Engineer: Which surface does the binder cover on this bacterial Rrf2 family transcriptional regulator? The binder is a helical minibinder of 65 residues.

The target sequence is: MYLYGKTASNAIAIMSYLAERPDELVGSSEIAAARRISRALTAKLLTQLSAAGYVRGQPGPGGGYMLAKDASEINLLSIVALFEQTEGPSLCPFGQGWCGIEEPCPLHDTLLSLQERSAEFLENTRFSVFRPEPAGAVDGAEEDSDPGELSG

The starting design is: SALAEALAQAERVYDVLRRDGPSDNDEEAAMEVVELLAEENGLSDEEKEELKREMRAYIRRKKAQ

Structure prediction before any mutation:
Amino acid sequence: MYLYGKTASNAIAIMSYLAERPDELVGSSEIAAARRISRALTAKLLTQLSAAGYVRGQPGPGGGYMLAKDASEINLLSIVALFEQTEGPSLCPFGQGWCGIEEPCPLHDTLLSLQERSAEFLENTRFSVFRPEPAGAVDGAEEDSDPGELSG
Amino acid sequence: SALAEALAQAERVYDVLRRDGPSDNDEEAAMEVVELLAEENGLSDEEKEELKREMRAYIRRKKAQ
Repeated sequence: MYLYGKTASNAIAIMSYLAERPDELVGSSEIAAARRISRALTAKLLTQLSAAGYVRGQPGPGGGYMLAKDASEINLLSIVALFEQTEGPSLCPFGQGWCGIEEPCPLHDTLLSLQERSAEFLENTRFSVFRPEPAGAVDGAEEDSDPGELSG
Repeated sequence: SALAEALAQAERVYDVLRRDGPSDNDEEAAMEVVELLAEENGLSDEEKEELKREMRAYIRRKKAQ
């Protein structure tokens, strides 16, 4: 069971790379190498994401791409919807009048629950989950290697 | 039309490729974009060959500038 197709997966991979670098302009070749997506597909997806208002580019030396909105304002569903139907076809494998017409297949409730949970995940997950942790996080506050913290 | 839309998209993607990174294979990448767009837009084999011709002409014009 997958949540979205390969095109949407690649678009999410591109968006996540940019979300990890919120203050940088990133070239398409760097994105392609980092995410193992061909140069052609990376450029195509960046063009589509830019047209939809999710990324912006700057031309010239030192140019590149960055998110056009704060990563907390963009959920996975927004990106998936650009490339796939958010309401997929029925997953019922039997086709016996499918769900909701006469009699649902034996898998109906389970398949519907999976679809609903997948939709909730896509809707509630924002690209800010890829944002780097703030400097000085408690667990990473080792400034020197001396164990001099014996007592108050 | 589907062909015209695919061509416009291919031209925009080539402009990105040319702008974003120097590569001796920009034309090869552009032809890969043509294959992706032909499939996405359901182009016939004849339409795909026409798209390739149009893209090569576009690339030639851009290189002459």

Analyst: It covers a target helix bearing Arg39, Ala40, Leu41, Ala43 and Lys44, and a neighboring patch around Ser28, Pro59 and Tyr65. The binder's first helix spans both areas, while its second lies against that target helix. All structures and effects on binding described here come from a predictive model, not from measurements at the bench.

Engineer: What happens on changing binder glutamate 40 to glycine?

Analyst: That is computed to be unfavorable. Glu40, in the second helix, forms a salt bridge with target Lys44, and with glycine the binder cannot be placed reliably. Losing the charge and loosening the helix may both contribute. The starting design remains the parent, the one on which further substitutions are made.

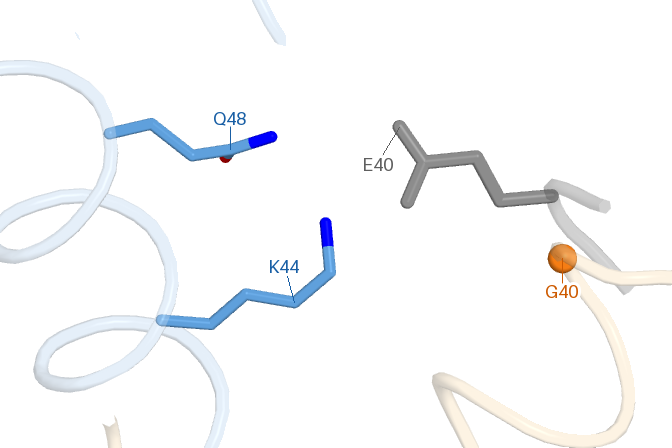
Binder glutamate 40 to glycine beside target Lys44 and Gln48, with the old side chain in gray, the new residue in orange and target residues in blue. Each close-up shows one of several predicted models, with close polar atoms joined by dashes; the description keeps to bonds found in a majority of the models.

Engineer: And glutamate 32 to glycine together with glutamate 40 to asparagine?

Analyst: This design is far inferior by the score. In the parent, Glu32 rests against target Ala40 and Glu40 pairs with target Lys44. The variant has no dependable binding arrangement. Asparagine cannot supply a salt bridge and glycine offers little packing, but their effects cannot be separated here.

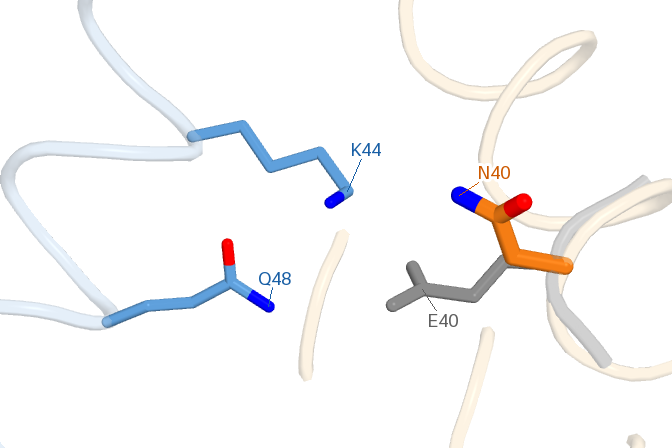
Glutamate 40 to asparagine near target Lys44 and Gln48, with the variant overlaid on the parent's pose.

Engineer: What about glutamate 32 to arginine alone?

Analyst: It is computed to be strongly unfavorable. Glu32 only packs against target Ala40, yet replacing it leaves the binder's position uncertain. One possible reason is that a positive charge suits this surface poorly, with target Arg39 and Lys44 nearby.

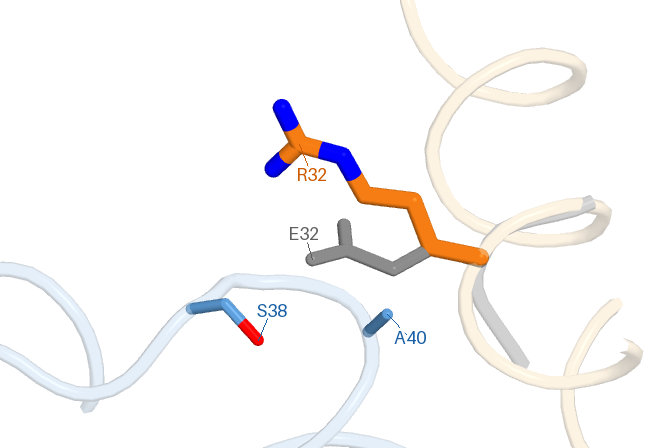
Glutamate 32 to arginine near target Ser38 and Ala40, superimposed on the parent's pose.

Engineer: How does aspartate 20 to asparagine fare?

Analyst: By the score, it is far inferior to the parent. Asp20, in the first helix, hydrogen bonds to target Ser28 and packs against that serine and target Tyr65. Asparagine yields no trustworthy complex. It has nearly the same shape, so the charge or the paired acceptor oxygens of aspartate probably matter.

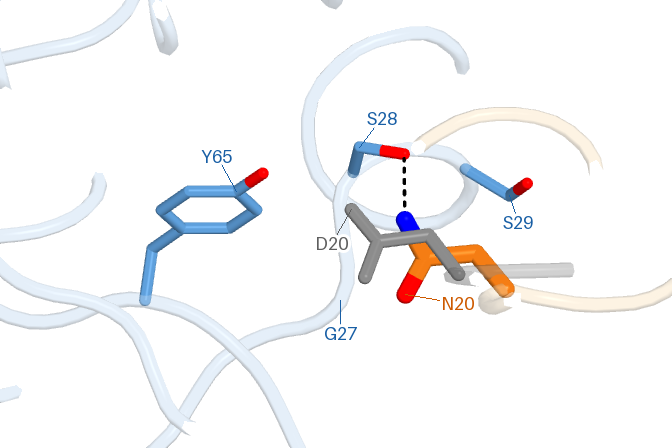
Aspartate 20 to asparagine with target Gly27, Ser28, Ser29 and Tyr65.

Engineer: What comes of leucine 17 to proline with glutamate 32 to tyrosine?

Analyst: The pair is computed to be unfavorable. Leu17 lies against target Arg39 and Ala43, and Glu32 against target Ala40, but the new contacts are too uncertain to describe. Proline may disrupt the first helix, and tyrosine removes a negative charge, so either could be responsible.

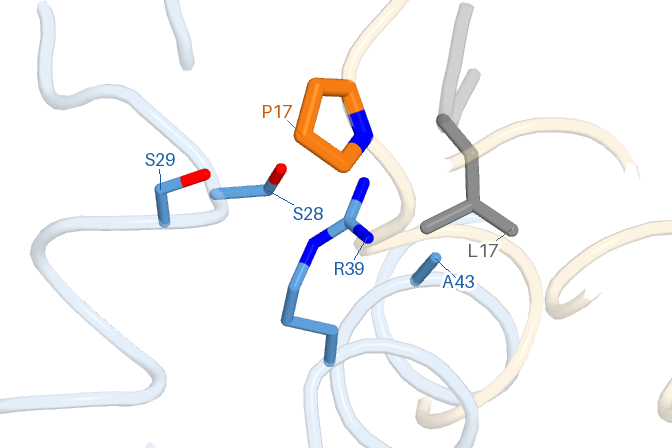
Leucine 17 to proline, overlaid on the parent's pose, with target Ser28, Ser29, Arg39 and Ala43.

Engineer: And arginine 19 to methionine?

Analyst: That design is superior by the score and becomes the parent. Arg19, in the first helix, touches target Pro59 and hydrogen bonds to target Tyr65. Met19 gives up the bond but packs against target Gln58, Pro59, Gly64 and Tyr65, while binder Val16 gains contact with target Leu46. A flexible, nonpolar side chain seems to fit this patch of strand and loop better than a charged one.

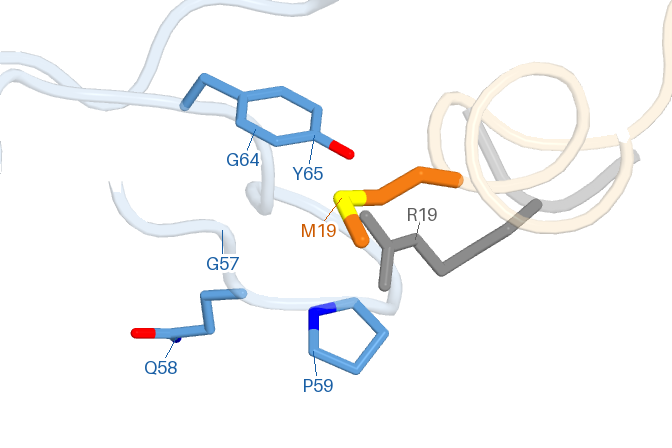
Arginine 19 to methionine among target Gly57, Gln58, Pro59, Gly64 and Tyr65.

Engineer: With Met19 in place, what do valine 13 to glutamate and glutamate 40 to glutamine do?

Analyst: Together they are computed to be highly unfavorable. Val13, in the first helix, contacts target Ala43, Lys44 and Thr47, and Glu13 loses the alanine contact. Gln40 reduces the salt bridge with target Lys44 to a hydrogen bond. Farther away, binder Asp20 loses hydrogen bonds to target Ser28 and Ser29, which suggests that the pair disturbs how the binder sits.

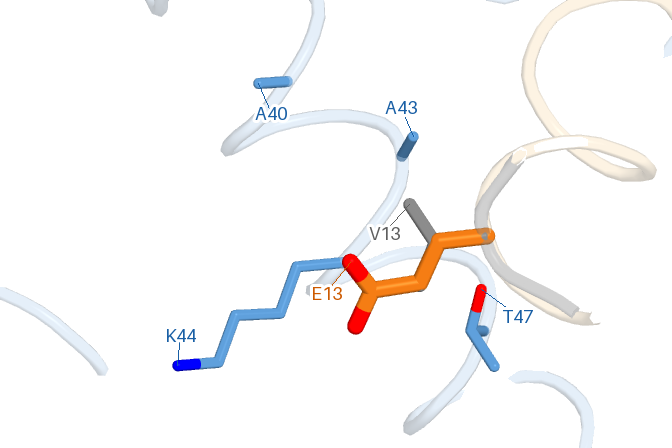
Valine 13 to glutamate facing target Ala40, Ala43, Lys44 and Thr47.

Engineer: What about asparagine 25 to tyrosine, in the loop between those binder helices?

Analyst: It is inferior by the score. Asn25 hydrogen bonds to target Arg39, whereas tyrosine simply leans on it, and binder Leu36 loses contact with target Leu41. The arginine appears better served here by a small polar partner than by an aromatic ring.

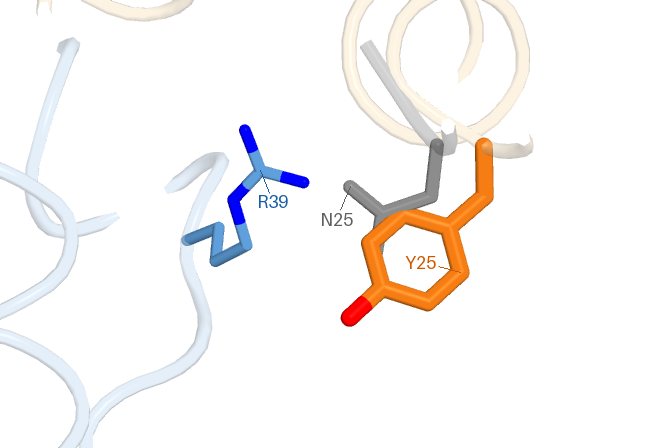
Asparagine 25 to tyrosine next to target Arg39.

Engineer: How about valine 13 to alanine plus alanine 29 to threonine?

Analyst: This combination is computed to be favorable, and both substitutions carry forward. Ala13 keeps the packing on target Ala43, gives up that on target Lys44 and Thr47, and hydrogen bonds to that threonine through its backbone. In the second helix, Thr29 retains alanine's contact with target Arg39, adds a hydrogen bond to it and reaches target Ala40. Binder Gln9 and Glu40 also gain hydrogen bonds to target Gln48. The added polar contacts may explain the gain, though neither substitution can be credited alone.

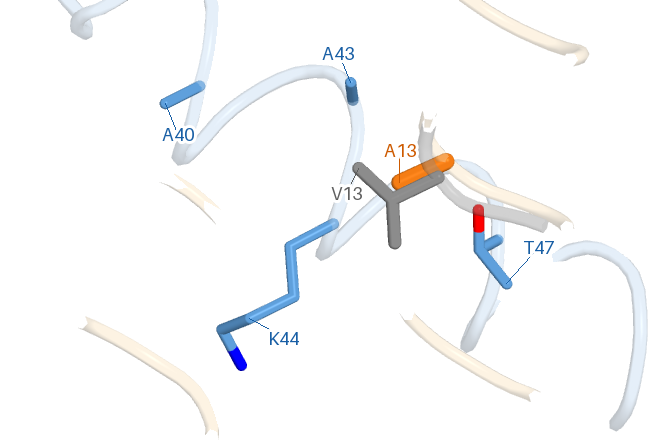
Valine 13 to alanine facing target Ala40, Ala43, Lys44 and Thr47.

Engineer: What follows from glutamine 9 to arginine and glutamate 32 to lysine?

Analyst: The design is far inferior to its parent by the score. In the first helix, Gln9's hydrogen bond to target Gln48 gives way to an arginine close to the similarly charged target Lys44. Binder position 32 only grazes target Ala40 before and after. Both substitutions add positive charge near a positive surface, so repulsion is a plausible cause.

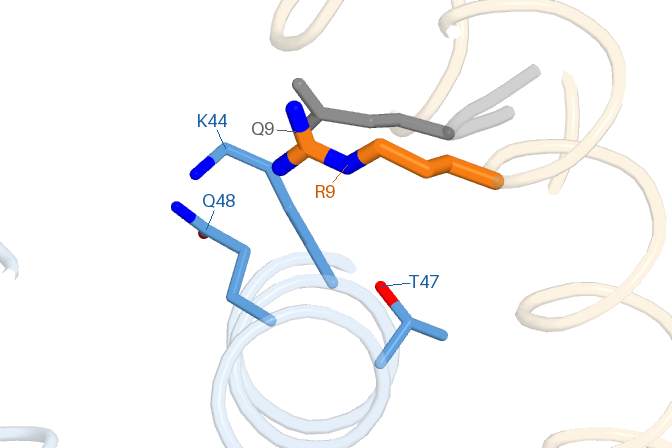
Glutamine 9 to arginine near target Lys44, Thr47 and Gln48.

Engineer: And aspartate 20 to glutamine with valine 33 to glutamine?

Analyst: That is computed to be very unfavorable. In this parent, Asp20 hydrogen bonds to both the backbone and side chains of target Ser28 and Ser29, while Val33, in the second helix, covers target Ala40. No reliable placement emerges for the variant. The cost could come from losing the carboxylate, putting an amide at a nonpolar contact, or both.

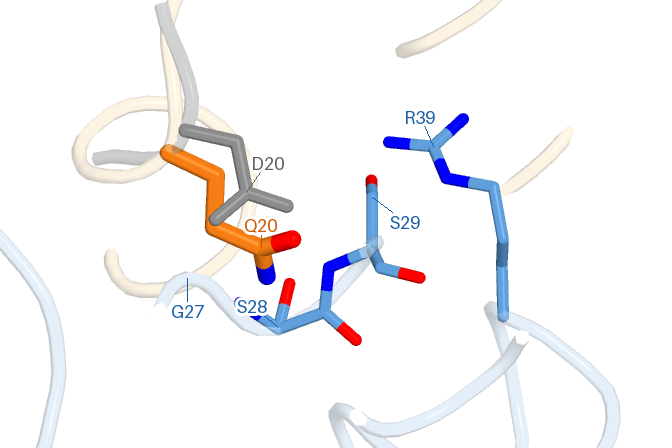
Aspartate 20 to glutamine, superimposed on the parent's pose, with target Gly27, Ser28, Ser29 and Arg39.

Engineer: What does glutamate 40 to tryptophan do?

Analyst: It makes the design far inferior by the score. Glu40 now engages both target Lys44 and Gln48, and with tryptophan it is unclear where the binder settles. A bulky neutral ring cannot replace the salt bridge, a loss shared by the glycine, asparagine and glutamine variants.

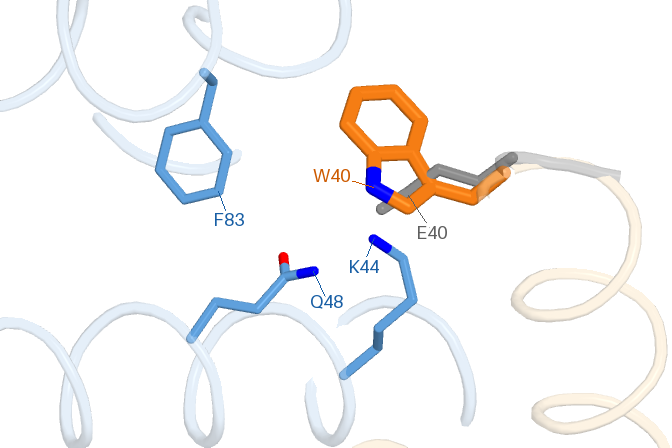
Glutamate 40 to tryptophan, overlaid on the parent's pose, with target Lys44, Gln48 and Phe83.

Engineer: What about arginine 12 to glycine alongside serine 23 to arginine?

Analyst: The result is superior by the score and becomes the parent. Arg12, in the first helix, packs against target Thr47, whereas Gly12 hydrogen bonds to it through the backbone. In the loop, Ser23 hardly reaches target Arg39, while Arg23 packs against it and hydrogen bonds to target Ser29. Binder Gln9 also gains packing with target Gln48. These contacts may outweigh having two arginines close together, but each substitution's share is unknown.

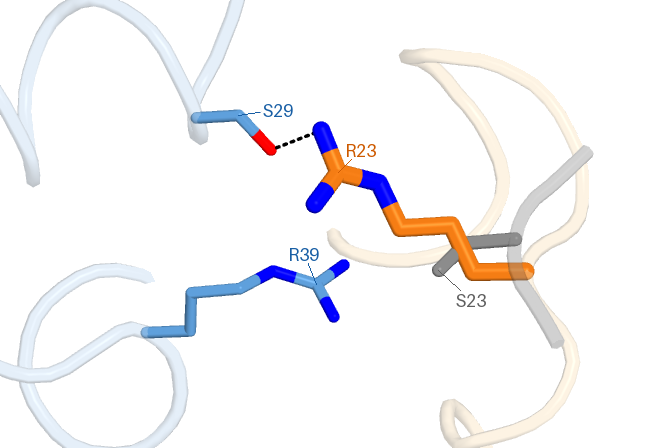
Serine 23 to arginine beside target Ser29 and Arg39.

Engineer: And asparagine 25 to aspartate?

Analyst: It is computed to be about neutral, so the parent keeps Asn25. The hydrogen bond to target Arg39 becomes a salt bridge, and binder Thr29 recovers a hydrogen bond to that arginine that the current parent lacks. However, binder Arg23 loses its bond to target Ser29. The gains and loss may cancel.

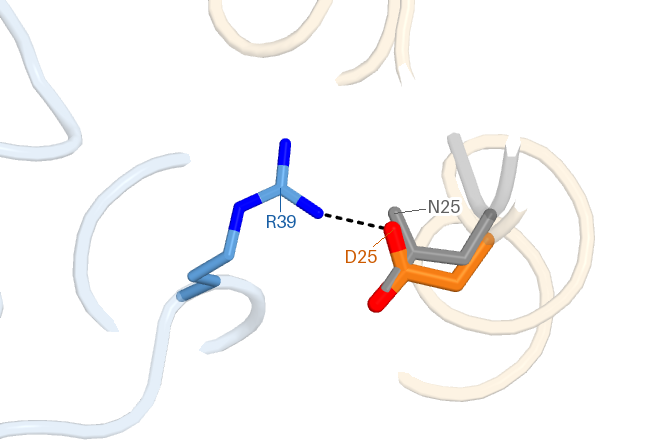
Asparagine 25 to aspartate next to target Arg39.

Engineer: How do leucine 17 to tryptophan and methionine 19 to threonine fare?

Analyst: They are computed to be strongly unfavorable as a pair. Leu17 sits against target Arg39 and Ala43, and Met19 spreads across target Gly57, Gln58, Pro59, Gly64 and Tyr65. The variant's interface is too uncertain to read. Tryptophan may be too large for its site, or threonine too short to cover methionine's patch.

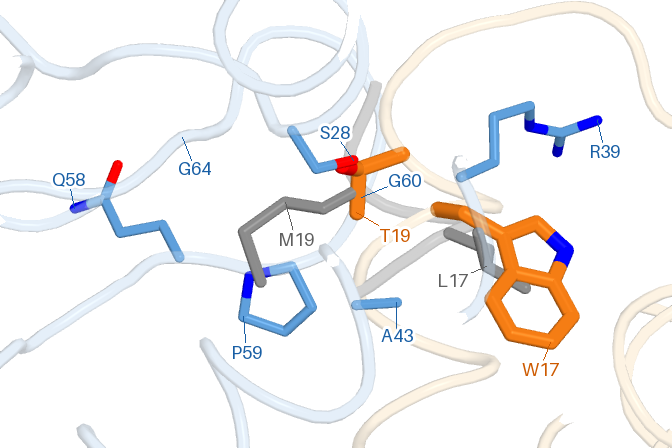
Methionine 19 to threonine and leucine 17 to tryptophan with target Ser28, Arg39, Ala43, Gln58, Pro59, Gly60 and Gly64.

Engineer: What happens with aspartate 20 to histidine?

Analyst: The design is inferior by the score. His20 touches target Gly63 and abandons aspartate's hydrogen bonds to target Ser28 and Ser29. Binder Arg23 also loses its bond to the latter. These serines begin a helix, where exposed backbone NH groups often welcome a carboxylate, which probably explains why histidine is a poor stand-in.

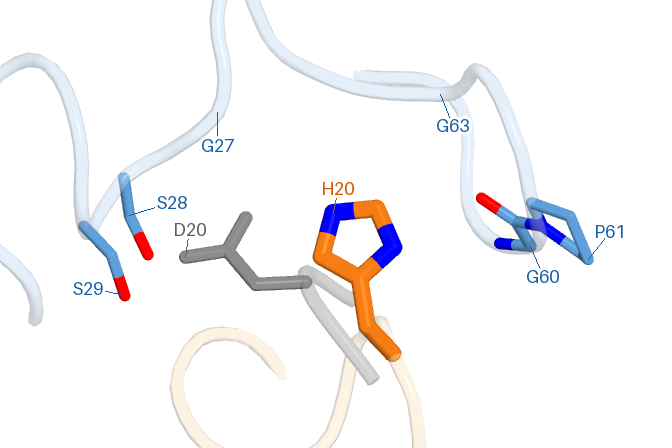
Aspartate 20 to histidine among target Gly27, Ser28, Ser29, Gly60, Pro61 and Gly63.

Engineer: And valine 16 to methionine with aspartate 20 to alanine?

Analyst: This is computed to be unfavorable. Met16, in the first helix, keeps valine's contacts with target Ala43, Leu46 and Tyr65. Ala20 loses the serine hydrogen bonds and merely brushes target Gly60 and Gly63, although binder Met19 gains a backbone-to-backbone hydrogen bond with target Gly60. Losing aspartate fits the other results at that position, but Met16's effect is not isolated.

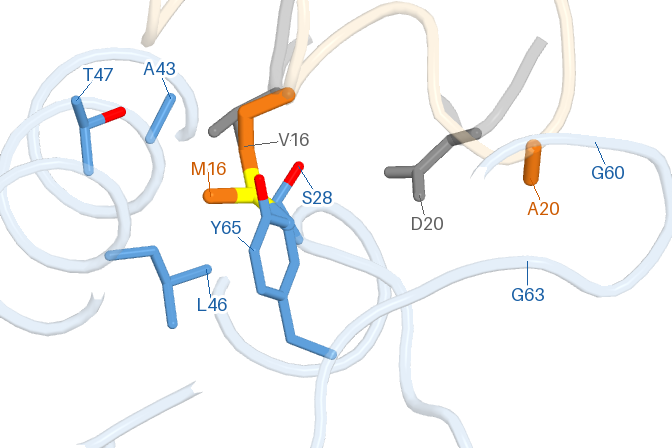
Valine 16 to methionine and aspartate 20 to alanine with target Ser28, Ala43, Leu46, Thr47, Gly60, Gly63 and Tyr65.

Engineer: Which design comes out best overall?

Analyst: The one combining arginine 12 to glycine, valine 13 to alanine, arginine 19 to methionine, serine 23 to arginine and alanine 29 to threonine. It is far superior to the start by the score, and its interface is predicted with confidence.

Its sequence is: SALAEALAQAEGAYDVLRMDGPRDNDEETAMEVVELLAEENGLSDEEKEELKREMRAYIRRKKAQ

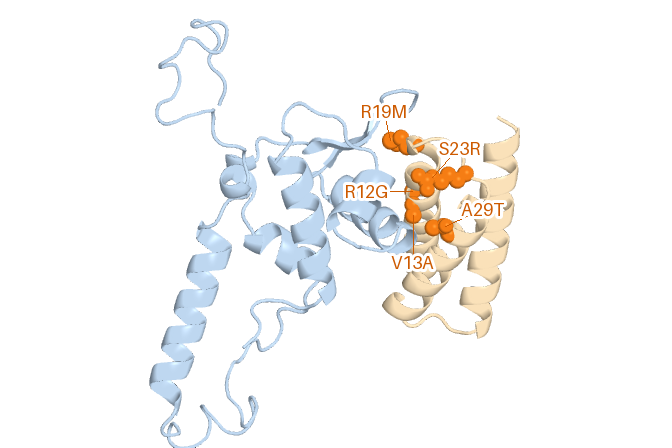
The whole final complex, with the target in pale blue, the binder in pale orange and the side chains that differ from the start as orange spheres.

Engineer: So what does this target want from a binder?

Analyst: The predictions favor acidic anchors on either side of a nonpolar center. Binder Asp20 meets target Ser28 and Ser29, where even asparagine falls short, and binder Glu40 meets target Lys44 and Gln48. Between them, binder Val16, Leu17, Val33, Leu36 and Leu37 cover the target helix, though none is tested alone. At binder position 19, methionine is preferred to arginine for the patch around target Pro59 and Tyr65.

Small residues at binder positions 12 and 13 appear to suit target Thr47, with the caveat that they arrive paired with Arg23 and Thr29, respectively. Target Arg39 is met by binder Asp26, Thr29 and either asparagine or aspartate at position 25, and target Gln48 by binder Gln9.

The predictions argue against removing either anchor, putting tyrosine at binder position 25, or placing positive charge at position 32. Designs with arginine at position 9, or proline or tryptophan at position 17, also fare poorly, though always alongside another substitution. Positive charge is not excluded everywhere: binder Arg23 is accommodated in the loop, where it is modelled to both pack and hydrogen bond.